# Seventeen-free title

# Tuning a minibinder against an HTH marR-type domain

The target is an HTH marR-type domain-containing protein from Alphaproteobacteria.

Target sequence: MSNGSAFRNAVLSGTFTYTPRPDPVPADLRMSWGLAVLLLALLYSKGKKSNFQKLQFLAHSVRLPEGREEVRGLLAGQYRPSEVSVRVEPSLNRAVSLAYGLKLVKIERGVSVTLTDSGKTTAEAIAKAGDLLEEELKFLREVAPRVTDILMKRVWRLEDLI

Starting binder: SEEEEERRRERRRLRRYYRTFFRVMGIVLKPAIAENPDDEEAKEALNALKASRAEFLKLVEEEDQ

In silico complex, binder last:
Amino acid sequence: MSNGSAFRNAVLSGTFTYTPRPDPVPADLRMSWGLAVLLLALLYSKGKKSNFQKLQFLAHSVRLPEGREEVRGLLAGQYRPSEVSVRVEPSLNRAVSLAYGLKLVKIERGVSVTLTDSGKTTAEAIAKAGDLLEEELKFLREVAPRVTDILMKRVWRLEDLI
Amino acid sequence: SEEEEERRRERRRLRRYYRTFFRVMGIVLKPAIAENPDDEEAKEALNALKASRAEFLKLVEEEDQ
Repeated sequence: MSNGSAFRNAVLSGTFTYTPRPDPVPADLRMSWGLAVLLLALLYSKGKKSNFQKLQFLAHSVRLPEGREEVRGLLAGQYRPSEVSVRVEPSLNRAVSLAYGLKLVKIERGVSVTLTDSGKTTAEAIAKAGDLLEEELKFLREVAPRVTDILMKRVWRLEDLI
Repeated sequence: SEEEEERRRERRRLRRYYRTFFRVMGIVLKPAIAENPDDEEAKEALNALKASRAEFLKLVEEEDQ
């Protein structure tokens, strides 16, 4: 994949324009929001590194105020991981593909995602422009370093795999 | 009315997504251009992004009047 080709196709296609009344949020907008969330989640994770399970959990949890408060309660021990509802966010998968094609992340063994130097610089720039993502940035800064693989196994119910 | 309030909420949400899109994509694209200044496709993408942003800002301004 050439550098930035997926990004260029989305922008250069000429299909992306603001309209006052699009009924669904356009997929490109959801993907770009997912890209911001991805980079911020990695920025605040140990070693600027995470995995798909953690990233999907964070992407789902950050969307709405209720999801953010649910995770804060979970981390505070207010209920068990099995009581948390999670869903895969398809826009995050597209955001990971775009970030990889733009060389903002590395992907190892098909599951581990790490910021490159360029990815770190980009994530920091997004964080500084965070007045558009204030609540999301606050949540990810607080929560991303506290999400563990053990917690993910319980939330995604992977402990039952034999 | 309830319908009018829902439309205002949807408009605010949509504008927030567009502002995020233009800011994030600009931040992402500029390093790509800096690393390869001969990349005409990346320059075209940046110009298209700027034009789309300008149109967006004009439409938002008109909606607020």

Every structure here is computed, and so is every gain, loss or tie; none is measured.

1. Per the model, V24→M sends binding sharply down from the starting design. V24, on the binder's first helix, sits against the target's A36, and with methionine there the binder finds no reliable placement. A short, branched side chain probably fills the available room, leaving none for a longer one.

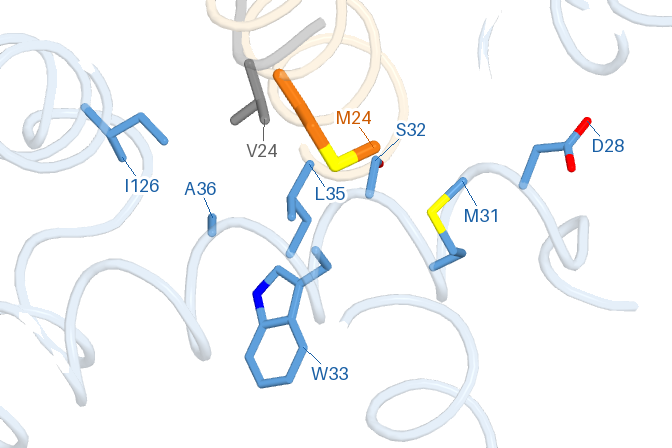
V24→M laid onto the earlier pose near target S32, W33 and A36, with the old side chain gray, the new one orange and target residues blue. Here and below, any dashes link polar atoms that lie close in one sampled model; the discussion ignores those that don't recur across predictions.

2. With R19→K, the predicted hold is neither firmer nor looser. On the first helix, arginine only grazes the target's L132, while lysine rests against it, and binder V60 picks up target Y18. One long, positive side chain seems as good as the other, so the starting design remains the current lead.

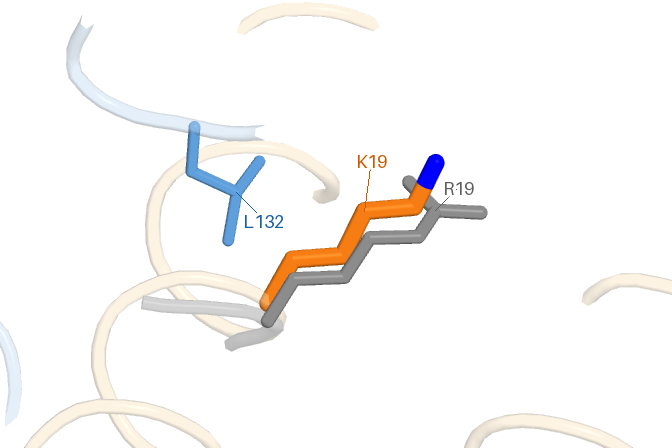
R19→K beside target L132.

3. The computed verdict on Y17→D/E41→K is no real change. On the first helix, Y17 lies against target V25 and W33, whereas aspartate merely brushes L29. Position 41, on the second helix, skims target R8 with either charge, and binder R23 loses target A129. The contacts don't explain why shedding an aromatic ring costs so little. Neither replacement is kept.

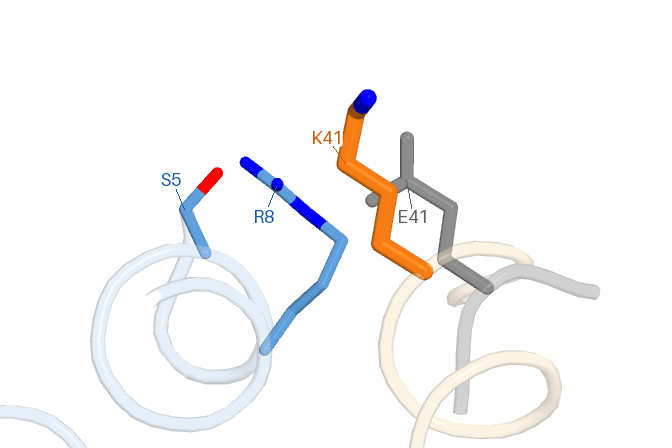
E41→K near target S5 and R8.

4. F21→H brings a predicted gain in affinity. In the middle of the first helix, phenylalanine touches target V11, F16, L29 and S32. Histidine keeps L29 and S32 and adds a hydrogen bond to S32, though binder M25 loses target F7. A smaller ring that can pair with the serine hydroxyl apparently outweighs the lost hydrophobic contact. This mutant becomes the current lead.

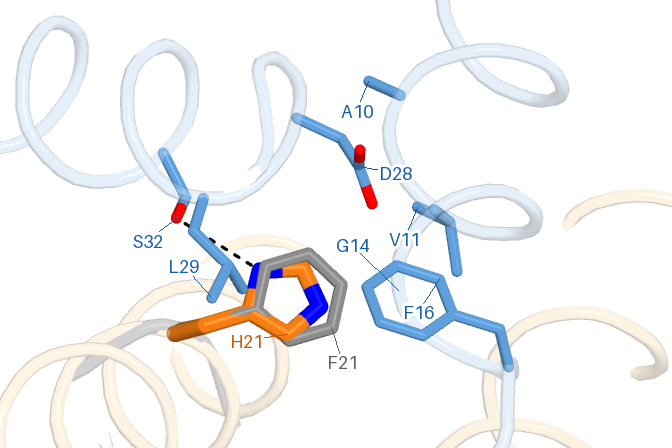
F21→H among target V11, F16, L29 and S32.

5. Modelled binding moves neither up nor down after E10→D. The glutamate, early in the first helix, has no lasting partner on the target. Aspartate just reaches target P22, and binder L14 gains target V25. Shortening an acid at the fringe seems to matter little, and E10 stays.

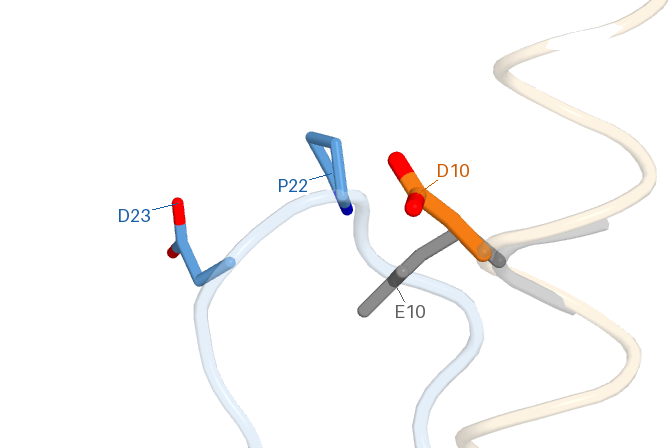
E10→D near target P22 and D23.

6. Against the current lead, Y18→L/T20→F is predicted to hold more loosely. Both sit on the first helix: the binder's Y18 meets target F16, Y18 and L29, while T20 tucks against target W33 and L133. The mutant has no dependable pose. Losing the tyrosine ring could be responsible, as could crowding from phenylalanine, but the pair cannot be separated. Both are dropped.

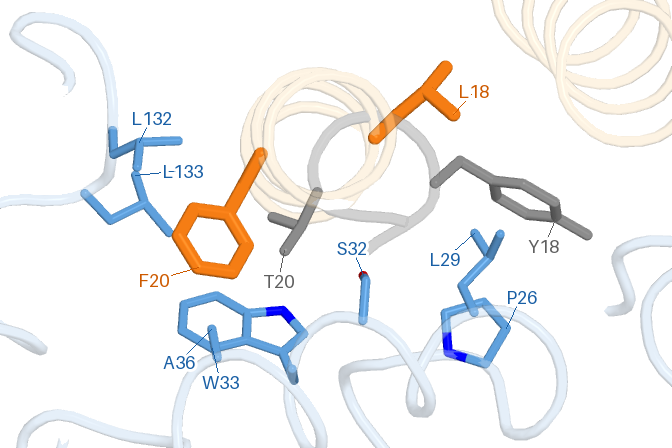
Y18→L/T20→F with target L29, W33 and L133.

7. R15→E comes out as inconsequential in the model. This first-helix arginine barely reaches the target's Y18, and glutamate makes no consistent contact. Tolerating a full charge reversal suggests that the position contributes little. The current lead stands.

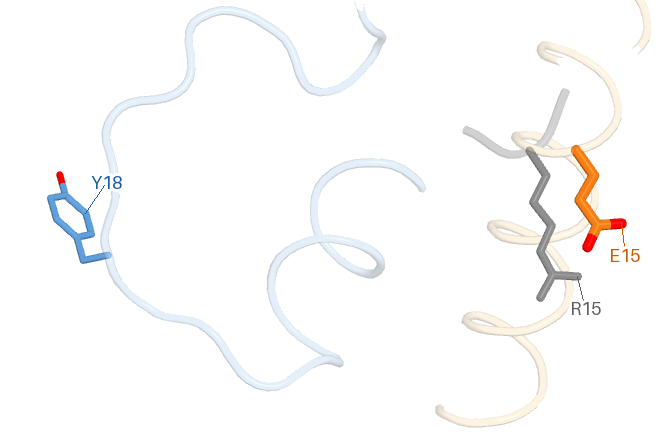
R15→E near target Y18.

8. R19→K, now alongside H21, again looks neutral for predicted affinity. Both side chains lie against target L132, presumably through their hydrocarbon stems, which would explain why the charged tip makes no difference. R19 stays.

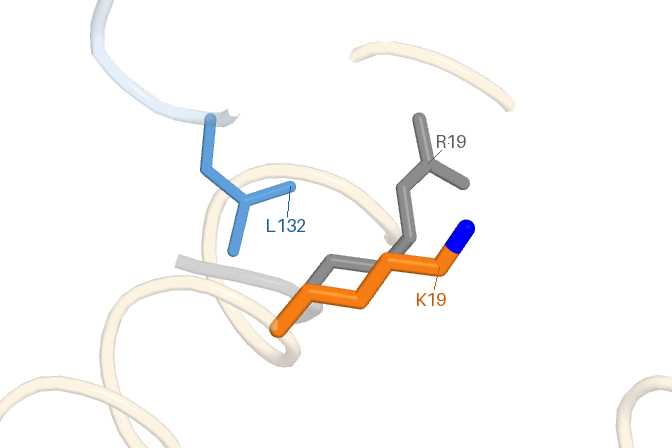
R19→K next to target L132.

9. After R11→F/F22→T, computed binding falls. On the first helix, R11 lightly touches target Y18, and phenylalanine finds no stable partner. Position 22 has none before or after. Yet the binder shifts on the target, and its R23 leaves target A129. The direct contacts don't account for the loss, and neither replacement can be blamed alone. The mutant is set aside.

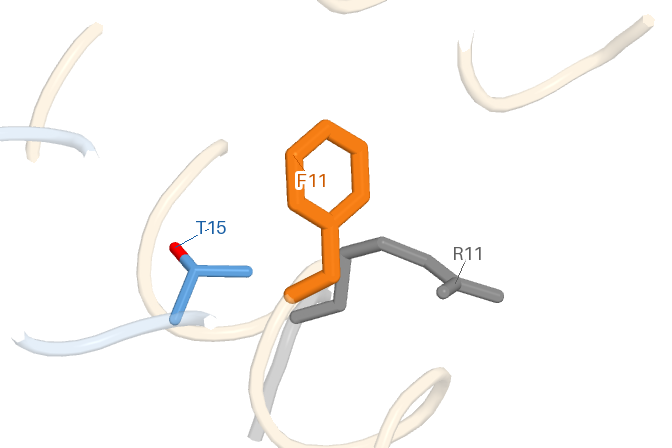
R11→F near target T15, with the old binder laid onto the new pose.

10. P31→Q gives a much firmer predicted hold. The proline, late in the first helix, makes no regular contact with the target. Glutamine settles against target T121, and binder E35 gains a hydrogen bond to target S118. Proline lacks the backbone NH that a helix uses for hydrogen bonding, so replacing it may steady this stretch while offering a polar side chain to a polar patch. This is the new current lead.

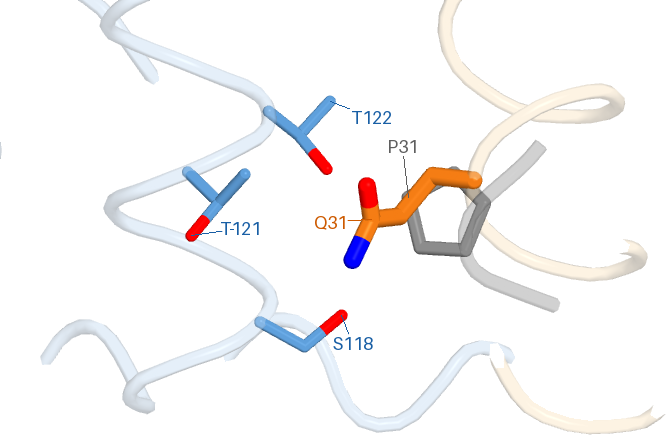
P31→Q with target S118, T121 and T122.

11. The model rates R15→Q/L59→Q about level with the current lead. R15 on the first helix and L59 on the second both lean on target Y18, and neither glutamine does. The pose shifts, the binder's Y18 loses target F16 and Y18, and binder H21 loses a contact with F16 that it makes in the current lead. That so much can go suggests this target patch is dispensable. Neither replacement is carried forward.

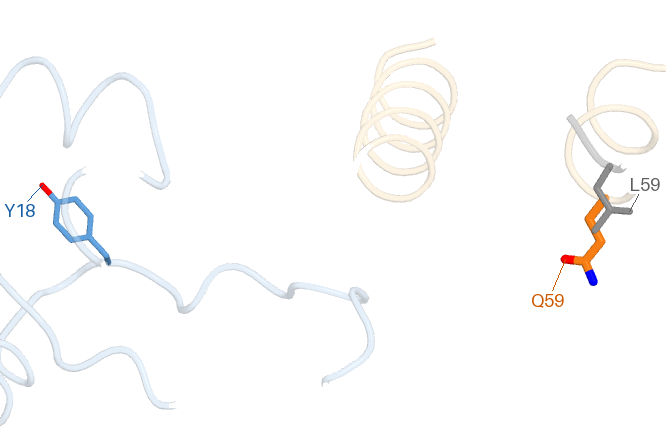
L59→Q near target Y18.

12. R19→N makes little predicted difference to affinity. The shorter asparagine gives up arginine's contact with target L132. Binder H21 and R23 lose target F16 and A129 respectively, and binder R13 comes near the like-charged target R63. With lysine also neutral, position 19 appears to add little even when it touches. The current lead is unchanged.

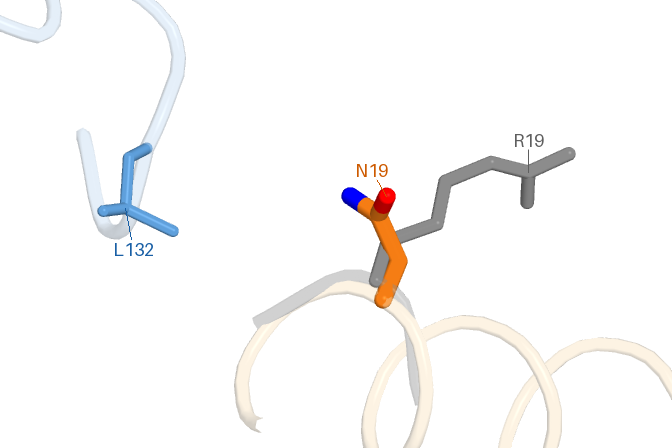
R19→N beside target L132.

13. T20→V moves modelled binding upward. Both side chains nestle against target W33 and L133, so the partners stay the same. Valine has nearly threonine's shape, with a methyl in place of the hydroxyl, and that probably suits a spot between two hydrophobic residues. The mutant takes over as the current lead.

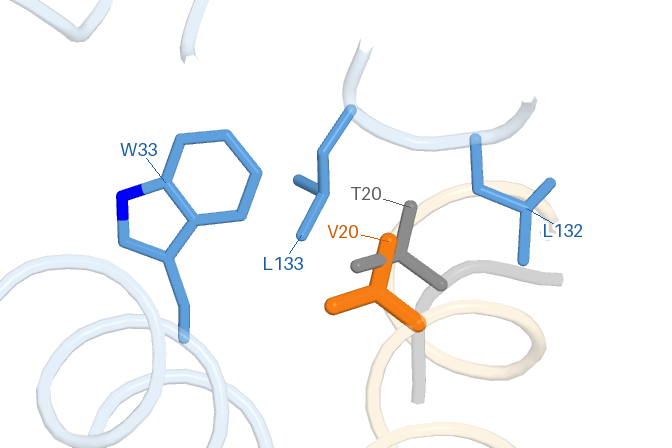
T20→V with target W33, L132 and L133.

14. With R23→S, the computed grip is about the same. This first-helix arginine lies against target A129 and L132, hydrogen-bonds to the A129 backbone and forms a salt bridge with D131. Serine only brushes A129 and L132. Those polar bonds may barely repay the cost of immobilizing a flexible side chain and stripping away its water. R23 stays for now.

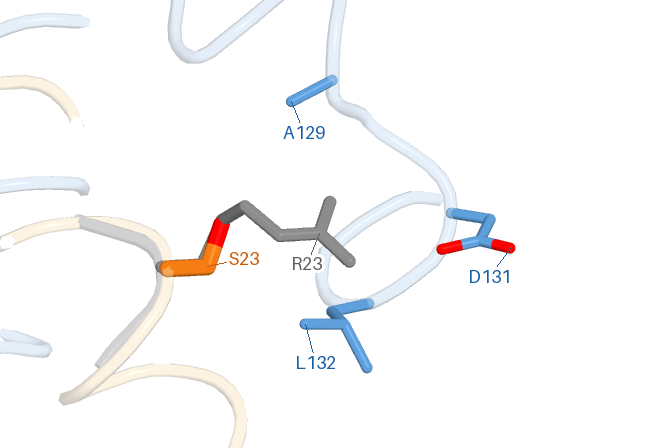
R23→S near target A129, D131 and L132.

15. M25→F is judged detrimental by the model. On the first helix, methionine just touches target S32 and L35, while phenylalanine presses against both and reaches L98. The added contacts don't explain the decline, though a rigid ring may fit less comfortably than a flexible chain. The current lead keeps M25.

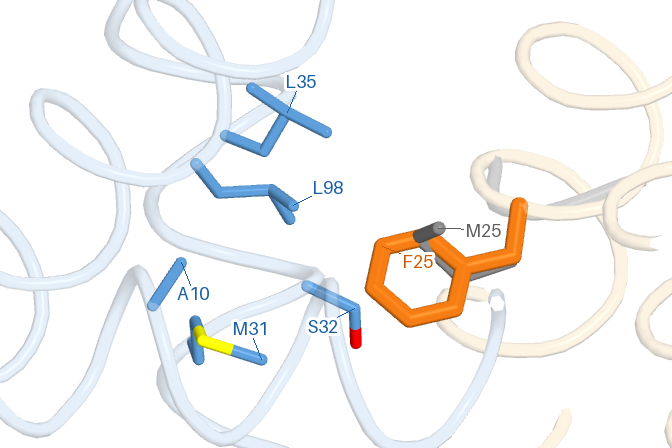
M25→F among target S32, L35 and L98.

16. R16→W/R23→S registers a predicted affinity gain. On the first helix, R16 hydrogen-bonds to the backbone of target L132 and forms a salt bridge with E136. Tryptophan trades the salt bridge for packing against W33, L133 and E136, while still bonding to that backbone. S23 again only skims A129 and L132. Since R23→S alone is neutral on the same lead, tryptophan likely deserves the credit: it supplies both a hydrogen-bond donor and a broad hydrophobic face. Both replacements enter the current lead.

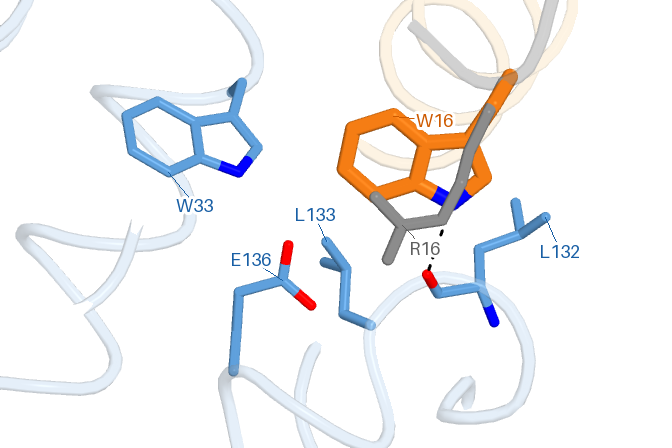
R16→W with target W33, L132, L133 and E136.

17. Per the model, V20→K/H21→Y sends binding far downward. Lysine keeps valine's partners, target W33 and L133, and adds L132, but brings a charge into hydrophobic surroundings. Tyrosine still meets target L29 and S32, without histidine's hydrogen bond. Binder S23 and M25 gain contact with target L132 and S32 respectively, but W16 loses L133, E136 and its bond to the L132 backbone. Either replacement could be at fault, and neither is kept.

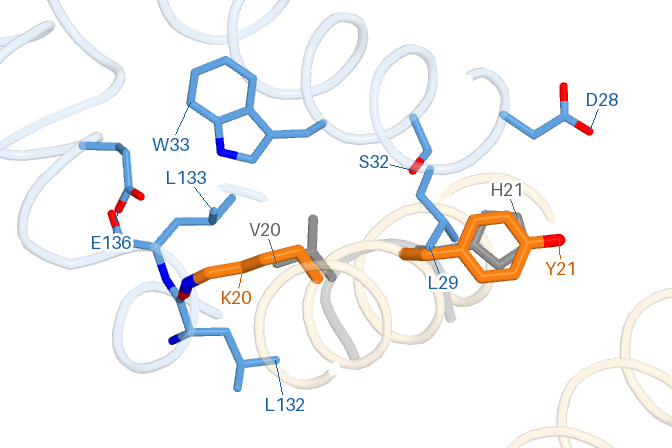
V20→K/H21→Y with target L29, S32, W33, L132 and L133.

The best design overall is mutant 16, which carries R16→W/T20→V/F21→H/R23→S/P31→Q. It is predicted to bind far better than the start, with a confidently modelled interface.

Final binder: SEEEEERRRERRRLRWYYRVHFSVMGIVLKQAIAENPDDEEAKEALNALKASRAEFLKLVEEEDQ

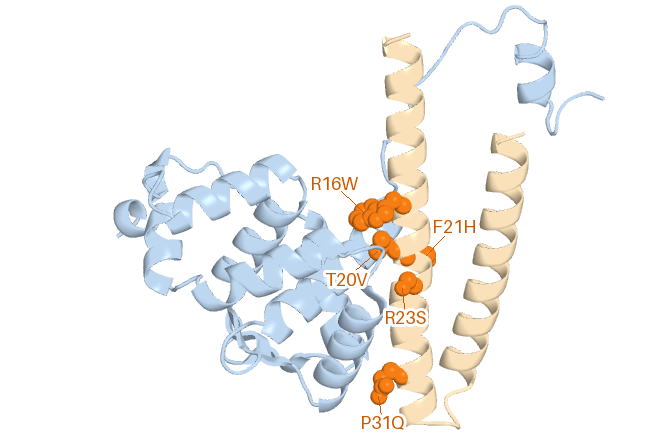
The whole final complex, with the target pale blue, the binder pale orange and the side chains that differ from the start as orange spheres.

So what does this target want? The predictions favor an interface carried by the binder's first helix. At the target's W33 and the L132–L133 loop, they favor tryptophan at binder position 16, for packing plus a backbone hydrogen bond, and a compact hydrophobic valine at 20. They also favor histidine at 21 to pair with target S32, and a small valine at 24 against target A36. Further along, glutamine at 31 meets target T121, with binder E35 bonding to target S118.

The binder's Y17, Y18 and I27 add packing against target W33, L29 and A125/I126 respectively, though none is tested alone and Y17 can be lost in a neutral pair. Positions 10, 15, 19 and 23 tolerate the polar replacements tried.

The predictions argue against proline at 31, methionine at 24 and phenylalanine at 25. They also disfavor Y18→L/T20→F, R11→F/F22→T and V20→K/H21→Y, each only as a pair. Throughout, they reward a side chain whose size and polarity suit its spot more reliably than one that simply touches more of the target.